This site on a DUF1566 domain-containing protein from Betaproteobacteria posed a problem of mixed chemistry. Its strands and loops displayed tyrosine and tryptophan rings, which have greasy faces but polar edges, so a binder had to cover nonpolar surface without stranding hydrogen-bonding groups. The binder was a nanobody (VHH). All structures and binding outcomes described here came from computation, and none was measured.

Target sequence: MTARESIISQLAEGEVYIGSITNADGAGHHVILLPGDVEKTWTEAMKWAKEAGGDLPNRVEQALLYANHSDRFKKDWYWSNQKDEDGFAWYQYFLNGSQSGISQYYRLRAVAVRRLPIQ

Starting nanobody: EVQLVESGGGLVQPGGSLRLSCAASGFTISKYIMSWVRQAPGKGLEWIGRIFPDGSIAYNPSLQSLVTISRDNSKNTLYLQMNSLRAEDTATYYCARPEGPDYSHDYWGQGTTVTVSS

Backbone model:
């Protein structure tokens, strides 16, 4: 049984295997989309995702979600877990995949992912 | 401090076009949602549209064919292009920066008045 096959067999109801991100040294992680699509400020969304057993996607994971799984999302603005150097939080627009920083005090959409290491 | 200064209003004939400007200072407009709103004499506020940092725009559907919102980040300036103007488009036009999770407590400019009259 491959690592991928093992992960898929153990997914909870409503979870979706998204894929994996592997860097040049072979380290990386599998990305699993958790159920739920909420509207929160950035701080509220970070807390919600942690309580759901995961995290907000990072910007690379958002690009993967848009590129290969866009049909699962509303055509709306979704938080990432990243801030820029000036404290603005990154989001992705799922209509076209654009990413930008914005005031973290707006209410945008959020989904949660969890990550499993690649051996 | 946040300041918003609208300009470009004036008298225009029906069917005409006009471009309004909103010069922002005290903040970077490309990091906030920015809005255009208008108020016709004796009427309530009417939302026109808003632009997000990534350049995506949400328009009031009833006005979408008449207006175009754009932004020049290098000048920290927001624009409203209006075409095919009608007498009912006579209003004071405001740019605003919404605040908080409910888009309330907006920072507003003083407005610029557009009069559409033959």

Residues are numbered sequentially along each chain, without an antibody numbering scheme. In the starting model, the binder's CDR1 loop lay against target D84, F88, I102, S103 and Y106. CDR2 covered the strands bearing target W77, Y91 and Y93, while CDR3 reached target Y106 and R107. Each round changed the parent sequence, meaning the best design up to that point, and was compared with it.

## Round 1: Y32E

Y32E appeared to impair predicted binding. The binder's CDR1 tyrosine had rested against target F88, S103 and Y106, whereas glutamate hydrogen-bonded to target S103, Y105 and Y106. The backbone hydrogen bond from binder P98 also moved from target Y106 to Y105. The new polar bonds probably did not repay the loss of ring packing, and the change was dropped.

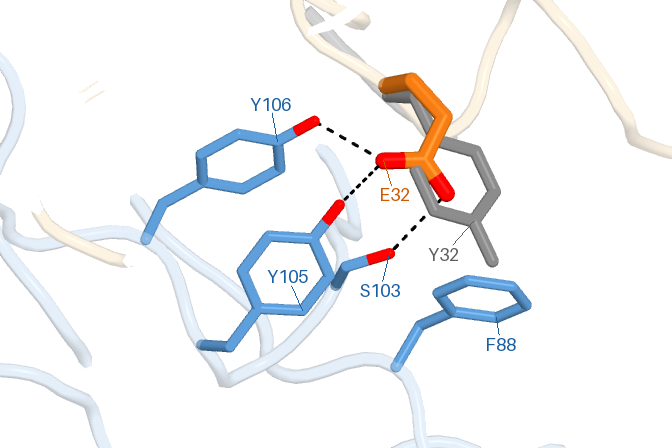
Y32E, with the old side chain in gray, the new one in orange and target F88, S103, Y105 and Y106 in blue. Dashes in these pictures mark polar contacts in a single prediction; the description keeps to bonds found in a majority of the models.

## Round 2: Y32Q

Per the model, Y32Q probably lowered affinity a great deal. Glutamine offered no ring to set against target F88 and Y106, and the nanobody could no longer be placed reliably. That left no contacts to explain why it fared worse than glutamate. The parent sequence stayed.

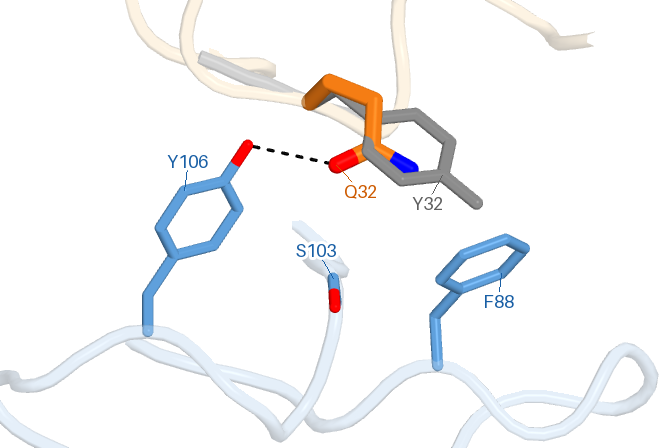
Y32Q beside target F88, S103 and Y106.

## Round 3: D54N

The binder was modified through D54N, and its predicted affinity fell sharply. This CDR2 aspartate had packed against and hydrogen-bonded to target Y91, with backbone hydrogen bonds to target Y91 and S100. Asparagine gave no trustworthy complex. It has nearly the same shape but loses the charge and swaps an acceptor oxygen for a donor group, which suggested that the carboxylate mattered. The change was discarded.

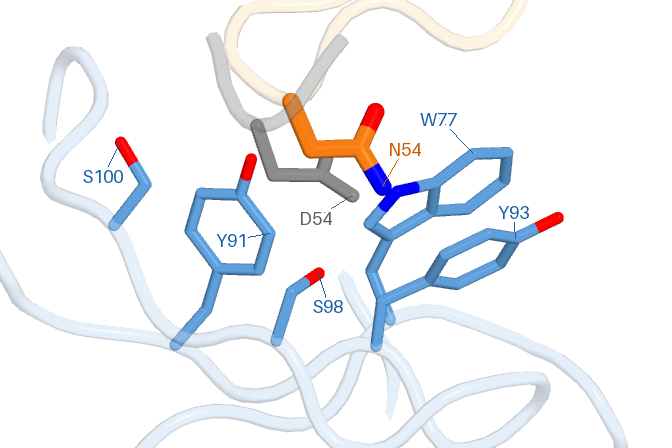
D54N among target W77, Y91, Y93, S98 and S100.

## Round 4: S56K

S56K appeared to impair modelled binding severely. The binder's small CDR2 serine had hydrogen-bonded to target W77 and nestled against target W77 and Y93. With lysine, the binding geometry became uncertain, perhaps because a long, charged side chain could not be accommodated beside those rings. Serine stayed.

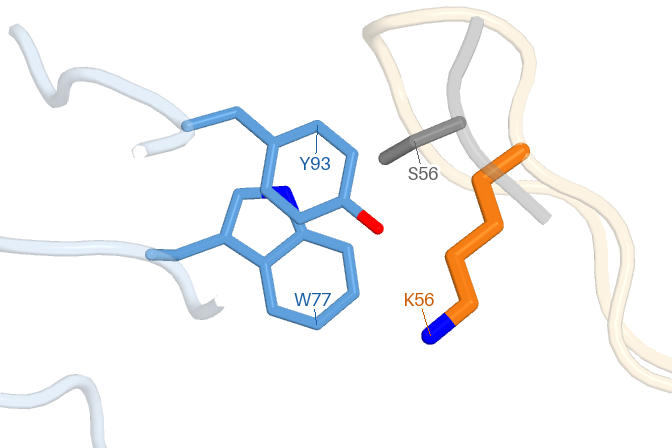
S56K next to target W77 and Y93.

## Round 5: D54E

According to the model, D54E probably boosted affinity. Glutamate kept the contacts with target Y91, added a hydrogen bond to target W77 and packed against target Y93 and S98. The backbone bond to target S100 disappeared, as did the packing of binder S56 against target W77.

Unlike asparagine, glutamate preserved the carboxylate, and its extra methylene plausibly let it reach further across the strands. E54 entered the parent sequence.

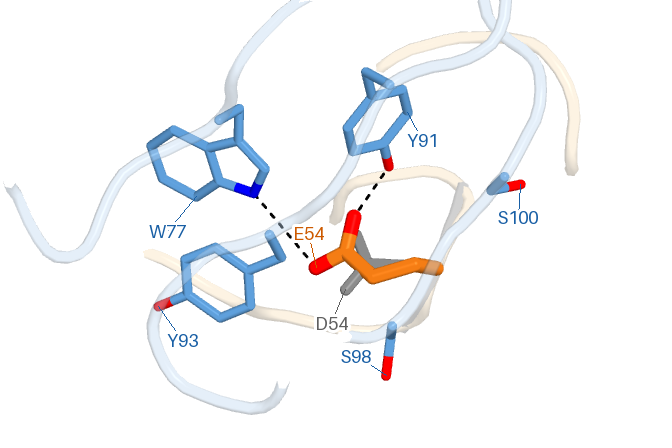
D54E with target W77, Y91, Y93, S98 and S100.

## Round 6: Y32H

With Y32H, the binder's computed affinity fell steeply. In this parent sequence the tyrosine leaned on target F88 and S103, but histidine only grazed F88. An aromatic ring alone was apparently not enough, since the smaller, more polar imidazole did not reproduce the packing. Tyrosine was retained.

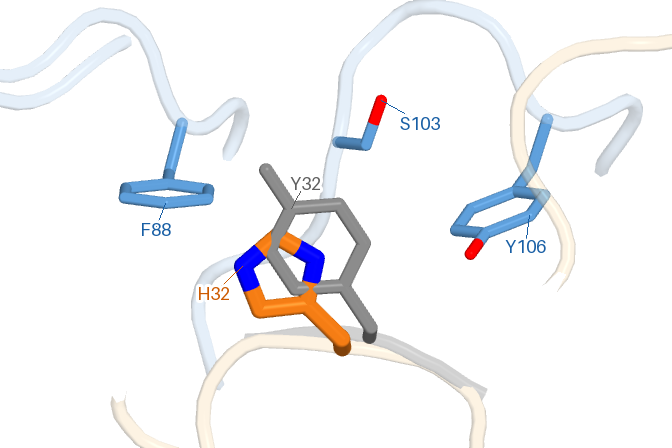
Y32H near target F88, S103 and Y106.

## Round 7: F52W and A58Y

Together, F52W and A58Y appeared to improve predicted binding. Both lay in CDR2. In the parent sequence, binder F52 had packed only against target W77, while the larger tryptophan spanned target W77, Y91, I102 and L108. Binder A58 had made no consistent contact, but tyrosine lay against target W77 and hydrogen-bonded to target Y93. Binder S56 lost its hydrogen bond to target W77.

Broader coverage of the nonpolar strand surface was a likely reason for the gain, although neither change could be credited alone. Both were carried forward.

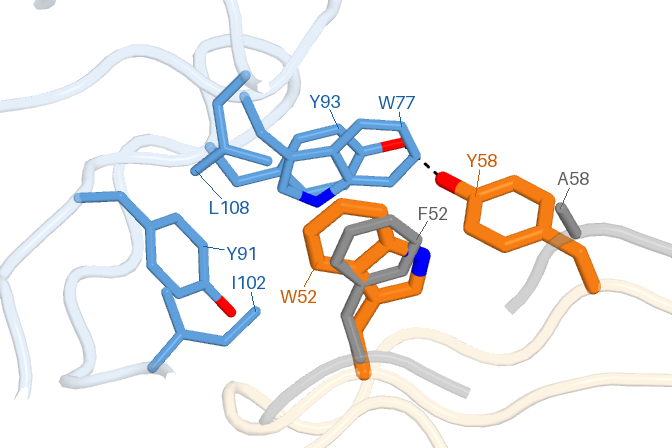
F52W and A58Y with target W77, Y91, Y93, I102 and L108.

## Round 8: K31M and E54V

Per the model, K31M with E54V probably lowered affinity by a wide margin. In CDR1, binder K31 had formed a salt bridge with target D84, lain along target F88 and shared a main-chain hydrogen bond with target S103. Binder E54 had engaged target Y91, Y93 and S98. Replacing both charges with nonpolar groups left no dependable arrangement of the complex. Either change or both could have been responsible, and neither was kept.

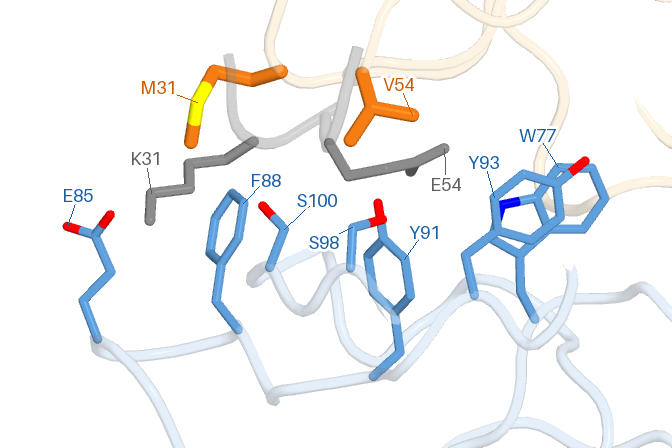
K31M and E54V with target residues including E85, F88, Y91, Y93 and S98.

## Round 9: W52I

The binder was altered through W52I, and its expected affinity dropped greatly. The tryptophan had bridged target W77, Y91, I102 and L108, but with isoleucine the model found no convincing placement. Isoleucine branches close to the backbone, so it may have lacked the reach or shape for this surface. W52 remained.

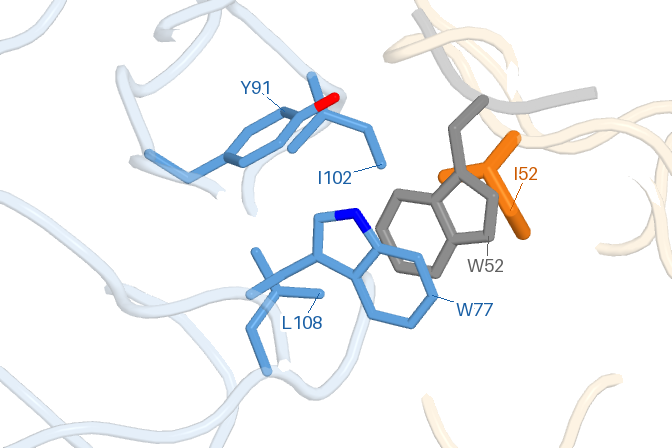
W52I facing target W77, Y91, I102 and L108.

## Round 10: Y58N

Y58N appeared to have essentially no effect on predicted binding. Asparagine only brushed target W77 and lacked the tyrosine's hydrogen bond to target Y93, while binder S56 recovered its bond to target W77. That recovery may have offset the losses, or the tyrosine may have contributed little despite its contacts. With nothing gained, the parent sequence kept Y58.

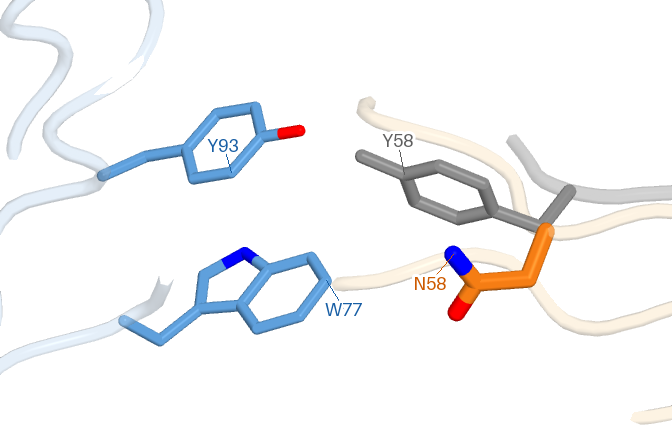
Y58N beside target W77 and Y93.

## Round 11: P98A

In the model's estimate, P98A probably boosted affinity. This CDR3 position made the same backbone hydrogen bond to target Y106 before and after. The gain in contacts came next door, where binder E99 now hydrogen-bonded to target S103 and packed against target Y105, although binder Y32 lost packing against target Y106.

Proline's ring restricts the backbone, so removing it may have let the loop settle more favorably. A change can thus act through its neighbors. A98 joined the parent sequence.

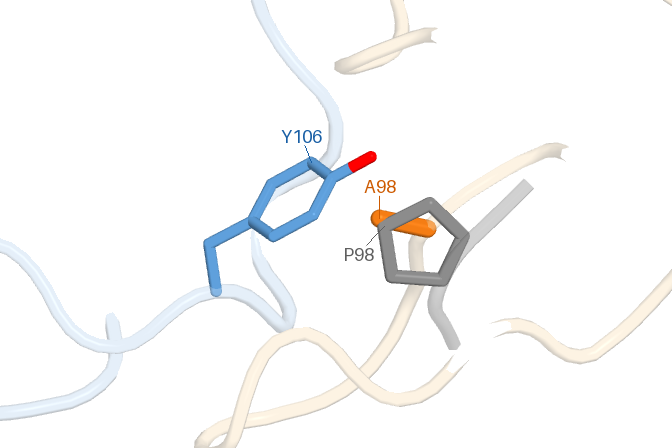
P98A next to target Y106.

## Round 12: W52L and Y58N

The binder received W52L and Y58N together, and its predicted affinity held roughly steady. Leucine kept the packing against target W77 but lost target Y91, I102 and L108. Asparagine scarcely reached target W77 and made no bond to target Y93. The contacts did not explain why so much could be given up at so little cost. The pair was not adopted.

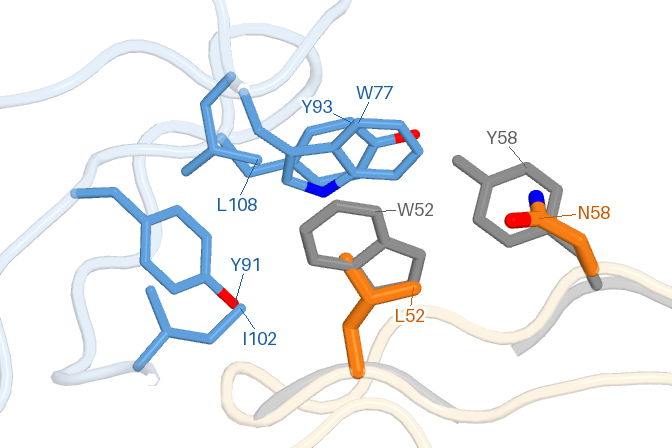
W52L and Y58N with target W77, Y91, Y93, I102 and L108.

## Round 13: Y32D

Y32D appeared to impair computed binding severely. Aspartate gave up the tyrosine's contacts with target F88 and S103, instead touching and hydrogen-bonding to target Y106. Binder P101 gained a main-chain bond with target R107, but binder E99 lost its hold on target S103 and Y105. As with glutamate, new hydrogen bonds seemed a poor substitute for the ring against target F88. The parent sequence was unchanged.

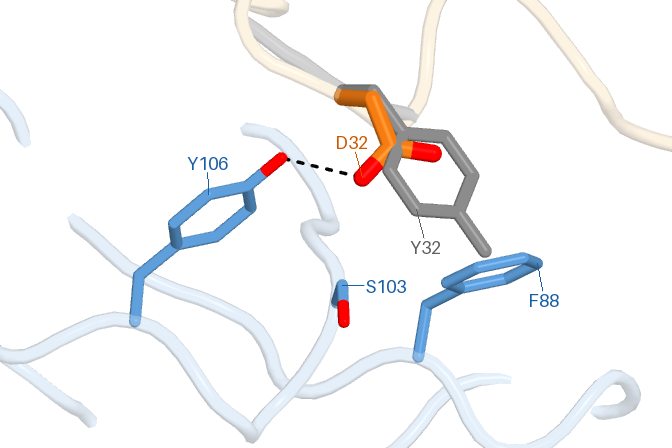
Y32D among target F88, S103 and Y106.

## Round 14: W52M

Per the model, W52M probably did not alter affinity appreciably. Of the tryptophan's partners, methionine retained only target W77. Its long, flexible side chain and polarizable sulfur often suit aromatic surfaces, which may have made up for the narrower coverage. Tryptophan stayed in the parent sequence.

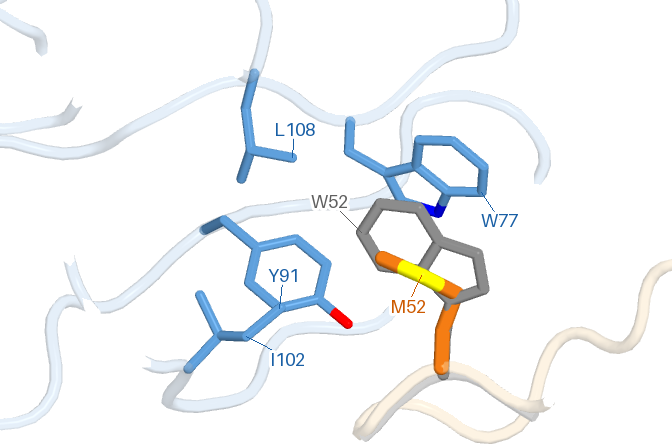
W52M near target W77, Y91, I102 and L108.

## Round 15: W52S

When the binder was modified through W52S, its modelled affinity fell sharply. Serine made only glancing contact with target W77, and the losses spread. Binder I33 no longer packed against target I102, nor binder P53 against target Y91, nor binder Y58 against target W77. A sizeable nonpolar residue at 52 therefore seemed to support the surrounding interface as well. The change was rejected.

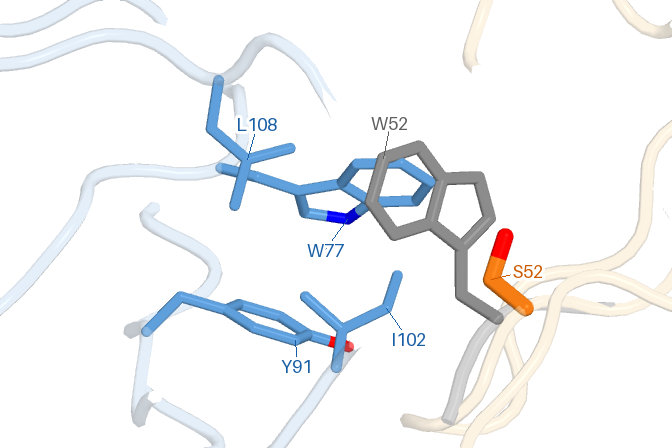
W52S with target W77, Y91, I102 and L108.

## Round 16: G100I

G100I appeared to impair predicted binding. The binder's CDR3 glycine had only skimmed target Y105, Y106 and R107. Isoleucine packed against both tyrosines, and binder Y32 regained target Y106. However, binder E99 lost its contacts with target S103 and Y105, and binder D102 lost a salt bridge with target R107. The bulky residue probably reshaped the loop, trading useful polar contacts for less valuable packing. Glycine was kept.

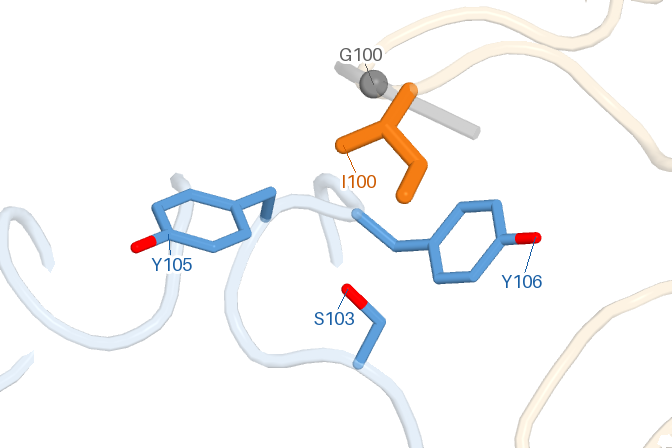
G100I beside target S103, Y105 and Y106.

## Round 17: W52L

According to the model, W52L alone probably lowered affinity. Leucine packed against target W77 but left target Y91, I102 and L108 behind. Lost coverage could not be the whole explanation, because methionine, and leucine paired with Y58N, had held level with the same lone partner. The contacts did not resolve that difference, and W52 stayed.

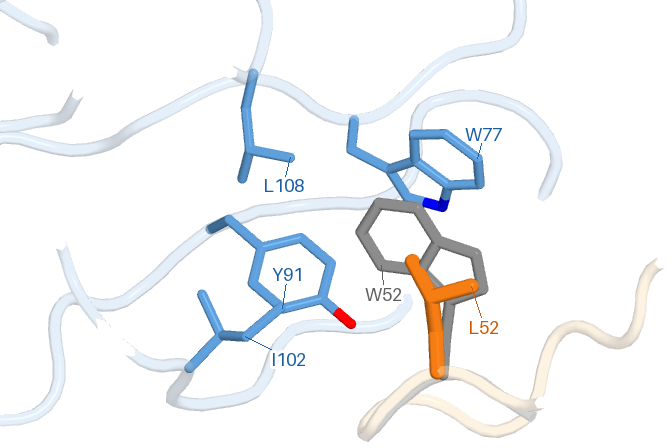
W52L facing target W77, Y91, I102 and L108.

## The best design and what the predictions favored

The top-ranked variant came from round 11 and carried F52W, D54E, A58Y and P98A. Its predicted binding was far better than that of the start, and its interface was modelled with confidence.

Final sequence: EVQLVESGGGLVQPGGSLRLSCAASGFTISKYIMSWVRQAPGKGLEWIGRIWPEGSIYYNPSLQSLVTISRDNSKNTLYLQMNSLRAEDTATYYCARAEGPDYSHDYWGQGTTVTVSS

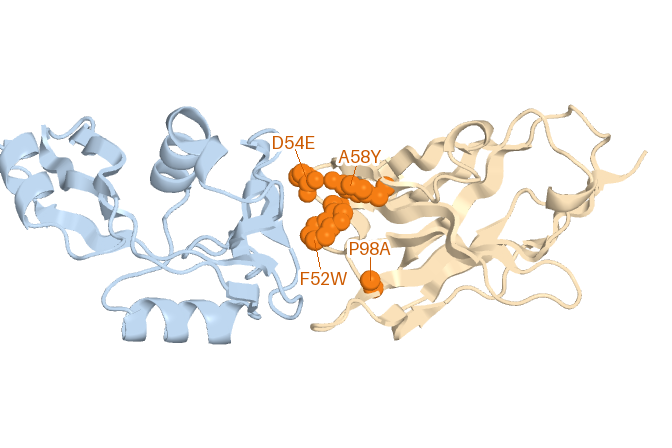
The whole final complex, with the target in pale blue, the binder in pale orange and the side chains that differ from the start as orange spheres.

Over the target's strands, the predictions favored a large nonpolar side chain at binder position 52. Tryptophan covered target W77, Y91, I102 and L108, and methionine did about as well with fewer partners. Leucine depended on context, while isoleucine and serine were strongly disfavored. Binder position 54 did best with a carboxylate beside target Y91, preferably glutamate. Serine was much preferred to lysine at binder position 56, and position 58 accepted tyrosine or asparagine.

Along the target's loops, the predictions favored binder Y32 against target F88 over every acidic or smaller polar replacement tried. Keeping binder K31 opposite target D84 looked prudent, although it was never changed alone. In CDR3, alanine was preferred to proline at 98 and glycine to isoleucine at 100, a combination in which binder E99 met target S103 and Y105 and binder D102 paired with target R107. The trades to avoid were exchanging the ring at binder position 32 for hydrogen bonds and adding CDR3 bulk at the expense of that loop's polar contacts.